Substitutions in an antibody Fv against protocadherin-15

The target was a cadherin domain of human protocadherin-15: TMPSYQGYILESAPVGATISDSLNLTSPLRIVALDKDIEDTKDPELHLFLNDYTSVFTVTQTGITRYLTLLQPVDREEQQTYTFSITAFDGVQESEPVIVNIQVMDANDNTPTF

The starting binder was an antibody Fv: VH: QVQLQESGPGLVKPSETLSLTCTVSGFSIKYYNWHWVRQAPGKGLEWLGVIRLGGSTEYNTPFTSRLTISVDTSKNQFSLKLSSVTAADTAVYYCARIYSNVLDHWGQGTLVTVSS VL: EIVLTQSPDFQSVTPKEKVTITCRASQSVRNFLHWYQQKPDQSPKLLIKHASTRDSGIPSRFSGSGSGTDFTLTINSLEAEDAATYYCQQSLQYPLTFGQGTKLEIK

This is the structural model for those sequences.
Amino acid sequence: TMPSYQGYILESAPVGATISDSLNLTSPLRIVALDKDIEDTKDPELHLFLNDYTSVFTVTQTGITRYLTLLQPVDREEQQTYTFSITAFDGVQESEPVIVNIQVMDANDNTPTF
Amino acid sequence: QVQLQESGPGLVKPSETLSLTCTVSGFSIKYYNWHWVRQAPGKGLEWLGVIRLGGSTEYNTPFTSRLTISVDTSKNQFSLKLSSVTAADTAVYYCARIYSNVLDHWGQGTLVTVSS
Amino acid sequence: EIVLTQSPDFQSVTPKEKVTITCRASQSVRNFLHWYQQKPDQSPKLLIKHASTRDSGIPSRFSGSGSGTDFTLTINSLEAEDAATYYCQQSLQYPLTFGQGTKLEIK
Repeated sequence: TMPSYQGYILESAPVGATISDSLNLTSPLRIVALDKDIEDTKDPELHLFLNDYTSVFTVTQTGITRYLTLLQPVDREEQQTYTFSITAFDGVQESEPVIVNIQVMDANDNTPTF
Repeated sequence: QVQLQESGPGLVKPSETLSLTCTVSGFSIKYYNWHWVRQAPGKGLEWLGVIRLGGSTEYNTPFTSRLTISVDTSKNQFSLKLSSVTAADTAVYYCARIYSNVLDHWGQGTLVTVSS
Repeated sequence: EIVLTQSPDFQSVTPKEKVTITCRASQSVRNFLHWYQQKPDQSPKLLIKHASTRDSGIPSRFSGSGSGTDFTLTINSLEAEDAATYYCQQSLQYPLTFGQGTKLEIK
């Protein structure tokens, strides 16, 4: 089976916001240990490539930790989920793809229902 | 090694549907995004569309009403159907894989001629 | 829609000379710009990915540079086998688009 990540972002999130790993939007989705063989390099020069939606999301890096950040606003009425793969390259080998699913959360979750 | 091979009829009558299949070997088709590109004789390259992992599609604007891209994971194939063809659809059709955000593998291409 | 404009459309060149082909994007594509070589009756072949990275097996005489909107493919010492049509292509967003192509011939 192929490893996968689940992420969350509010439709109201500003450009530059970090994709969260939880529905309560309190902690960032961290992309580490995508593939044991790649992770064993411990190389901060490990390159991650998004295979889709490169105008919407990008990878940002702090040390060896990588996050996904928003490049343009998202609209839940236009697209509620984004499913794409990421591959890693250590200068020699390319990884098997890792699937990322990002759910766009309704900004009105705090709005009273009738 | 990843290999892509287009197959289908080389001659299609006007107003009918052009149908092509790309057979993929070397990788499971279901984990990647798969593209169709065409090139009219003597002309440049024109992107037609993609089927994403997960099954959603995106088509270039001129083709949104006529193009269907689909996948058959059991045969490791994906397909193109272009309806209501005219002579302007005569072209070499290529299938291609995107990997690390680049079209890194292309099929050899198949010429489809639209003529009565 | 991101339009890519190549220059020149056609160039006749002498072997061993340096050749420069440019690609200008109508809006920034960051480094999501790639170069392909296509010989007659063949499929396109990836040369340069992400503006400047040579694909595996591509001779060192090929190099790419640029970012944003202005990109260059350079063939540092042209060989006869380099006669082909060259295309730039952006992958920042759909629709994926190609430059109109640059045809190189040997004098």

Binder residues carry H: for heavy chain or L: for light, and target residues have no prefix. Numbering runs sequentially along each chain, not by an antibody scheme. All structures and outcomes here were computed, not measured, so treat them as informed guesses.

The site combined a strand surface, including F49, T83, S85, T87 and I99, with polar loops around N51 to S55 and E94 to P97. Its acidic residues were D52, E94 and E96. Initially, H:R52 and H:N33 held D52, H:L53 lay against the strands, heavy CDR3 reached from N51 to E94, and the light chain covered T54.

Basically, the first mutant, H:N33Y/H:S100H/L:Y94L, pushed predicted binding nowhere. H:H100 added contact with A88 and F89, but H:Y33 traded the hydrogen bond to D52 for packing and a bond to the S85 backbone, while L:L94 let go of D52. Gains and losses may have cancelled, and the start remained the current lead.

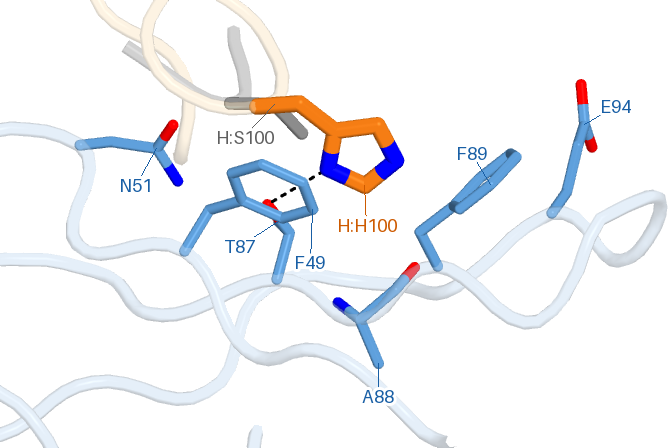
H:S100H beside F49, N51, T87, A88 and F89, with the old side chain gray, the new one orange and target residues blue. The close-ups each come from a single predicted structure, whose polar contacts are dashed; the text goes by what most predictions agree on, which may be fewer bonds.

My read on H:I98Q/H:Y99R was a predicted gain in affinity. In heavy CDR3, isoleucine had only grazed N51, whereas glutamine packed against it and hydrogen-bonded to its backbone. Arginine gave up the tyrosine's packing on T87 and E94 but bonded to the backbone of E94 as well as S95. A positive charge plausibly suited this acidic loop, though neither substitution was tested alone. Both were carried forward.

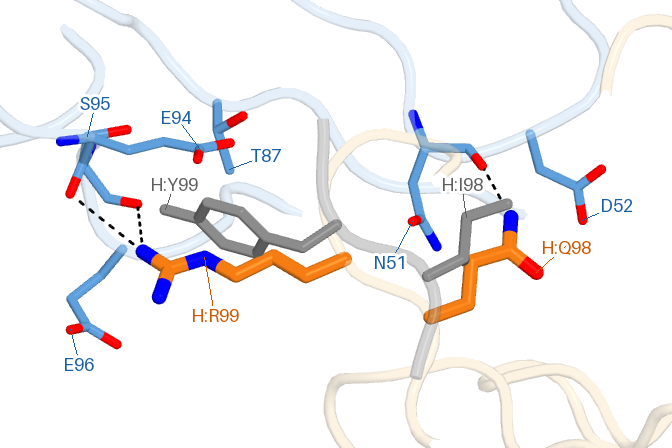
H:I98Q and H:Y99R with N51, T87, E94, S95 and E96.

Judged against the current lead, H:S56N/L:Q93N conferred diminished predicted binding. H:S56, in CDR2, had merely brushed Y53, and neither replacement made a steady contact. The cost may have been indirect, since H:R99 lost its bonds to E94 and S95 and H:S100 its bond to T87. The mutant was dropped.

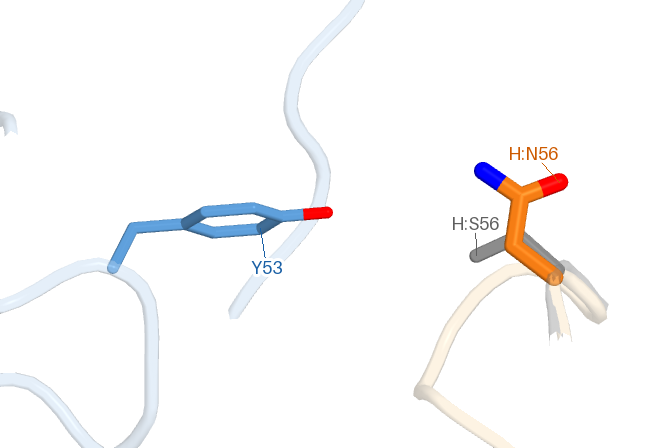
H:S56N near Y53.

The modelled grip of H:Q98H/L:H50I/L:Y94N was looser than the current lead's. Histidine preserved the bond to the N51 backbone but not the packing, L:I50 in light CDR2 scarcely reached F49, and L:N94 lost a faint contact with D52. Thinner packing was a plausible cause, and none was kept.

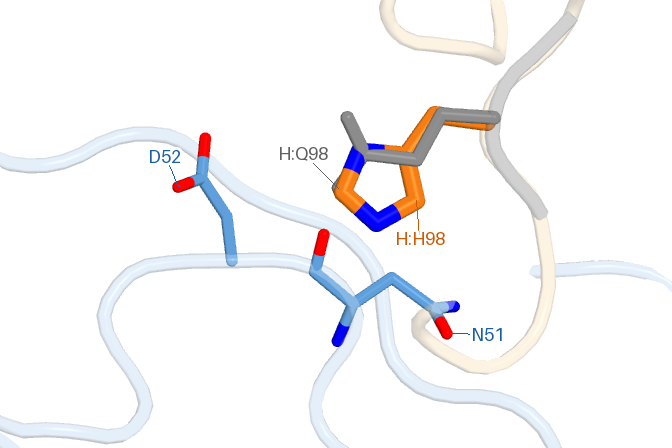
H:Q98H beside N51 and D52.

H:G54A/H:L103F/L:Q93N was predicted to be an improvement. The added methyl of H:A54, in CDR2, rested on T83, which glycine had hardly reached. H:F103 made no steady target contact, and L:N93 only skimmed S55. Filling a small gap was the most visible explanation, although indirect effects of the other two could not be excluded. This mutant became the current lead.

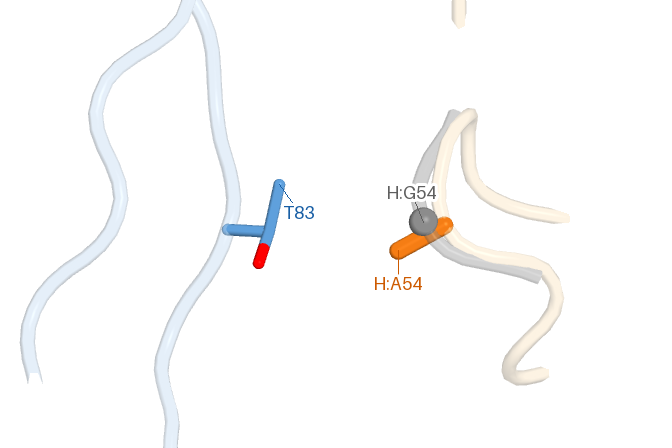
H:G54A next to T83.

The predicted affinity of H:A54G/H:Q98D/H:R99D sank far below the current lead's. No reliable pose emerged, so new contacts could not be read. The substitutions removed the methyl on T83 and put acidic side chains where the loop had faced an acidic surface, which suggested repulsion.

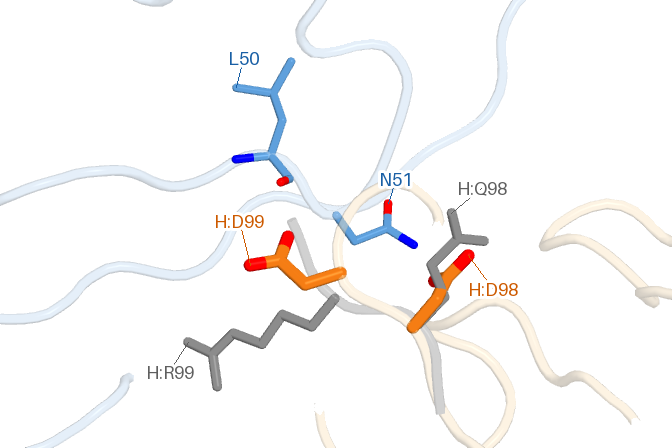
H:Q98D and H:R99D with L50 and N51, the old binder laid onto the new pose.

Basically, H:N101H/L:N93H pushed predicted binding downward. In heavy CDR3, asparagine had hydrogen-bonded with N51; histidine instead bonded to the L50 backbone and leaned on N51 and T54. L:H93 stayed marginal. H:R99 gained salt bridges to E94 and E96, but L:K49 lost its own to E94 and H:S100 left F49, so the bulkier ring may have unsettled the loop.

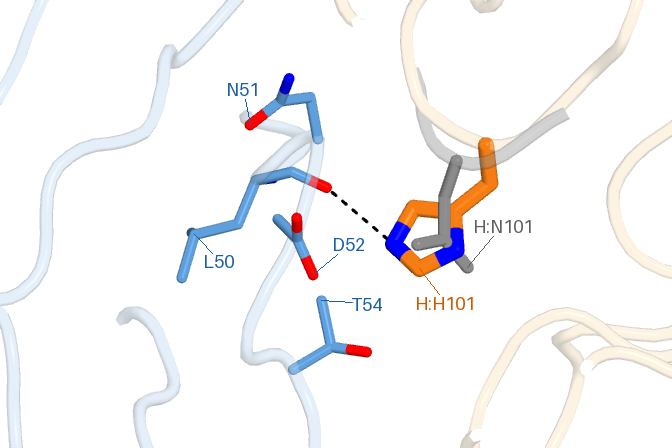
H:N101H among L50, N51, D52 and T54.

My read on H:Q98N/H:S100D was a predicted loss in affinity. Asparagine, one methylene shorter than glutamine, no longer bonded to the N51 backbone. Aspartate kept serine's contacts with F49 and N51 but lost its hydrogen bonds to T87 and E94. Shorter reach, negative charge near E94, or both could have been responsible.

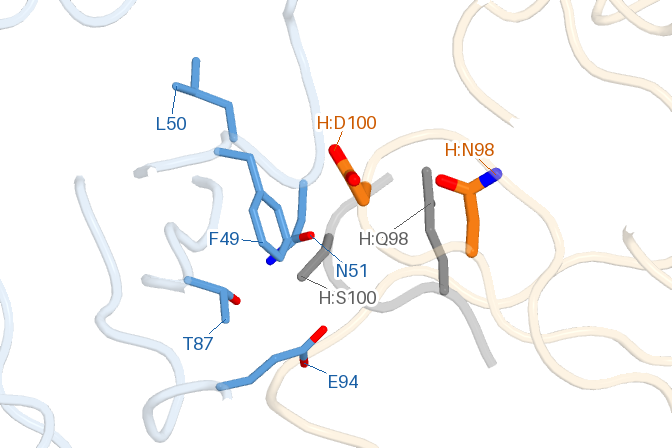
H:Q98N and H:S100D with F49, N51, T87 and E94.

Judged against the current lead, H:N101D conferred slightly improved predicted binding. Aspartate exchanged the bonds with N51 for one to T54, and the pose shifted. H:Y31 picked up S85 and E96 while leaving M2, and heavy CDR3 lost bonds to S95 and T87. The small gain may have reflected this whole rearrangement, and it showed that the loop could accept an acid facing T54. The substitution was carried forward.

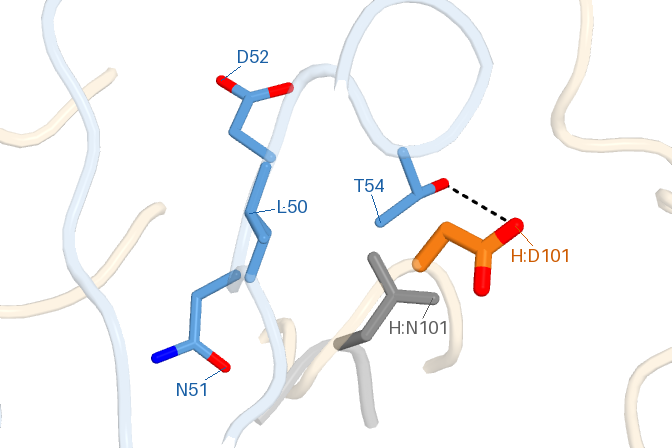
H:N101D among L50, N51, D52 and T54.

The modelled grip of H:Y31K/H:R99I/L:R30H was far looser than before, and no dependable pose was found. In the current lead, H:Y31 lay over E96, P97 and I99, H:R99 formed a salt bridge with E94, and L:R30 bonded to Q72. Losing the salt bridge was a reasonable suspect, but the three effects could not be separated.

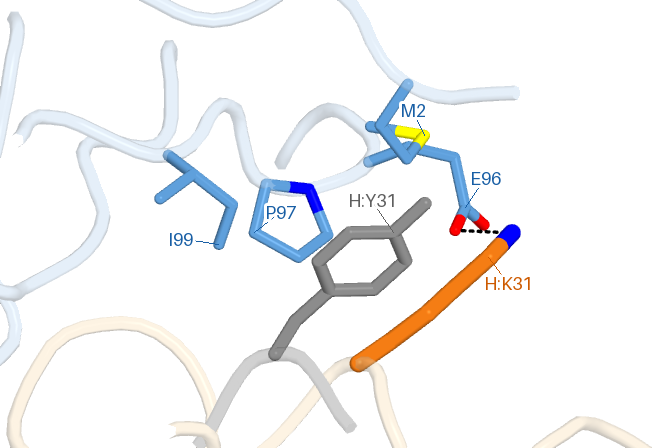
H:Y31K with M2, E96, P97 and I99.

H:L53Y/H:Q98S was predicted to be a large setback, and the placement of the binder was again uncertain. H:L53 had fitted against F84, S85 and I99, where tyrosine may have been too bulky. Serine was probably too short to reproduce glutamine's bond to N51.

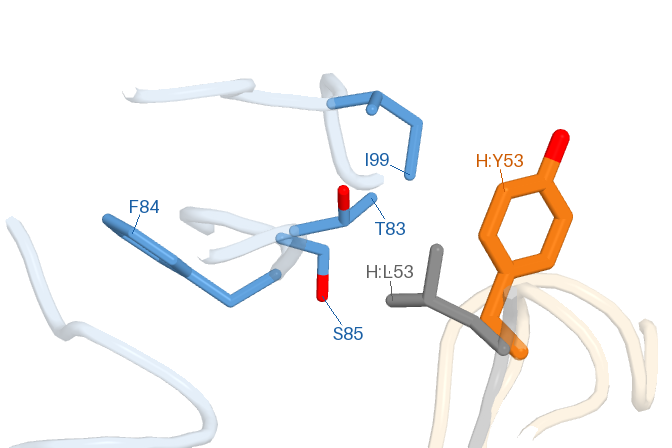
H:L53Y with T83, F84, S85 and I99.

The predicted affinity of H:Y31N stayed about level with the current lead's. Asparagine at this CDR1 position kept the backbone bond to S85, the bond to E96 and contact with P97, while giving up packing on E96 and I99 and reaching M2. The aromatic ring therefore seemed dispensable, though the current lead retained it.

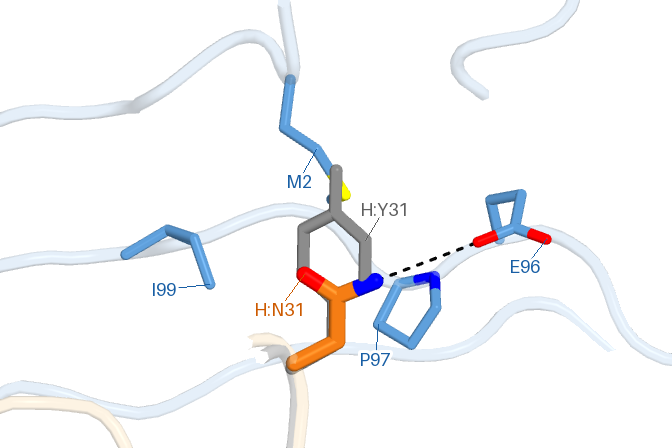
H:Y31N with M2, E96, P97 and I99.

Basically, L:N31D moved predicted binding nowhere and was not kept. Neither side chain at this light CDR1 position steadily touched the target, which probably explained why the added charge mattered little. Its neighbor L:R30 switched from Q72 to the S55 backbone.

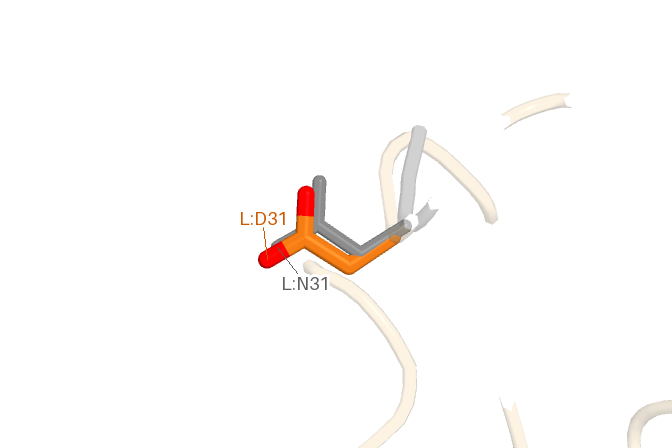
L:N31D, with no target residue close enough to draw.

My read on H:N33H was a large predicted loss in affinity. Histidine in heavy CDR1 still hydrogen-bonded to D52 and even packed against it, while H:Y31 lost E96 and I99. These contacts did not account well for so large a drop. Nor was size alone convincing, since tyrosine here had been tolerated in an earlier combination.

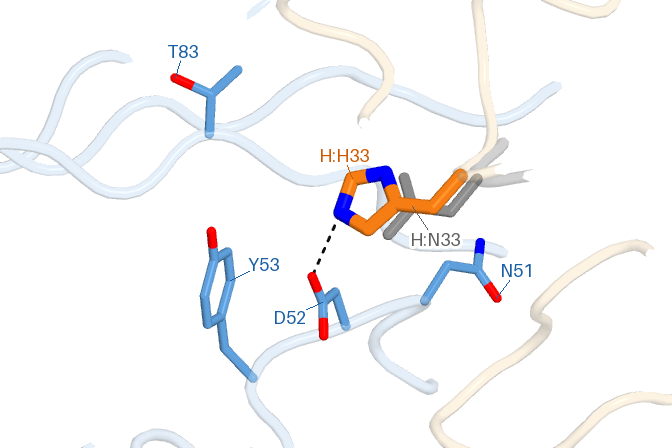
H:N33H with N51, D52, Y53 and T83.

Judged against the current lead, H:Y31L/L:N93L conferred no real change in predicted binding. Leucine kept the backbone bond to S85 and covered E96, P97 and I99 without hydrogen-bonding to E96, suggesting that this bond was optional too. L:L93, like the asparagine before it, had no steady contact. Neither was adopted.

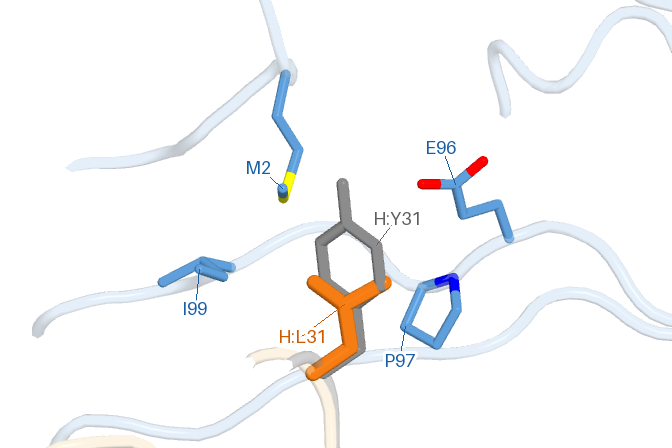
H:Y31L with M2, E96, P97 and I99.

The modelled grip of H:Q98T/H:R99D/H:S100D was far looser than the current lead's, with no trustworthy pose. The mutant removed the glutamine that reached N51 and the arginine paired with E94. Adjacent aspartates would probably have been repelled by that glutamate, consistent with the earlier mutants carrying acids at these positions.

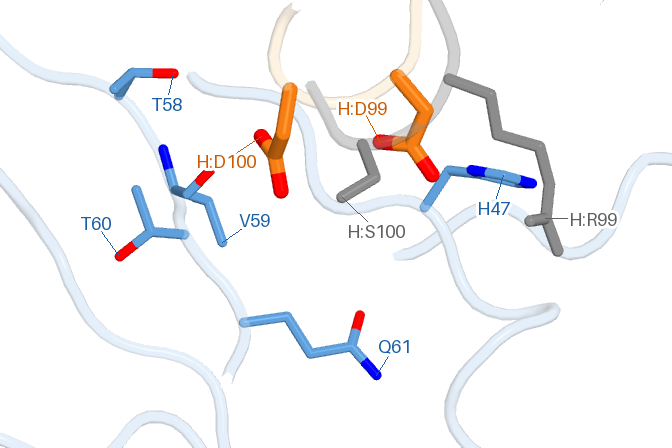
H:R99D and H:S100D with H47, T58, V59, T60 and Q61, the old binder laid onto the new pose.

The best design overall carried H:G54A/H:I98Q/H:Y99R/H:N101D/H:L103F/L:Q93N. It was predicted to bind far better than the start, through a confidently modelled interface.

Its sequence was: VH: QVQLQESGPGLVKPSETLSLTCTVSGFSIKYYNWHWVRQAPGKGLEWLGVIRLAGSTEYNTPFTSRLTISVDTSKNQFSLKLSSVTAADTAVYYCARQRSDVFDHWGQGTLVTVSS VL: EIVLTQSPDFQSVTPKEKVTITCRASQSVRNFLHWYQQKPDQSPKLLIKHASTRDSGIPSRFSGSGSGTDFTLTINSLEAEDAATYYCQQSLNYPLTFGQGTKLEIK

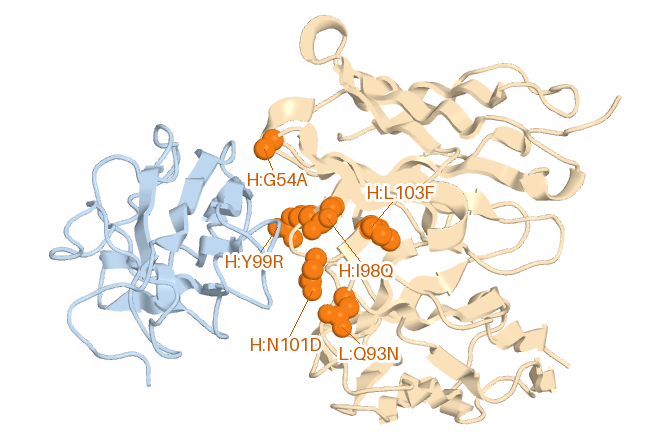
The final complex, with the target pale blue, the binder pale orange and side chains that differ from the start as orange spheres.

The predictions favored an interface carried mainly by the heavy chain. D52 was held by a salt bridge from H:R52, which was never varied, and a hydrogen bond from the small amide of H:N33. The strands suited modest hydrophobic side chains, H:L53 on F84, S85 and I99 and H:A54 on T83. In CDR3, the favored set was a long amide at H:Q98 for the N51 backbone, a positive H:R99 for E94, an uncharged H:S100 against F49 and, by a slight margin, an acidic H:D101 for T54. L:R30 and L:F32 completed the site at Q72, T54 and S55, while H:Y31 could give way to asparagine or leucine.

The clearest single substitution to avoid was H:N33H. The predictions also disfavored acids in place of H:Q98, H:R99 or H:S100, shorter side chains at H:Q98, loss of the H:R99 charge and a bulky ring at H:L53, although each of those lessons came from mutants with several substitutions.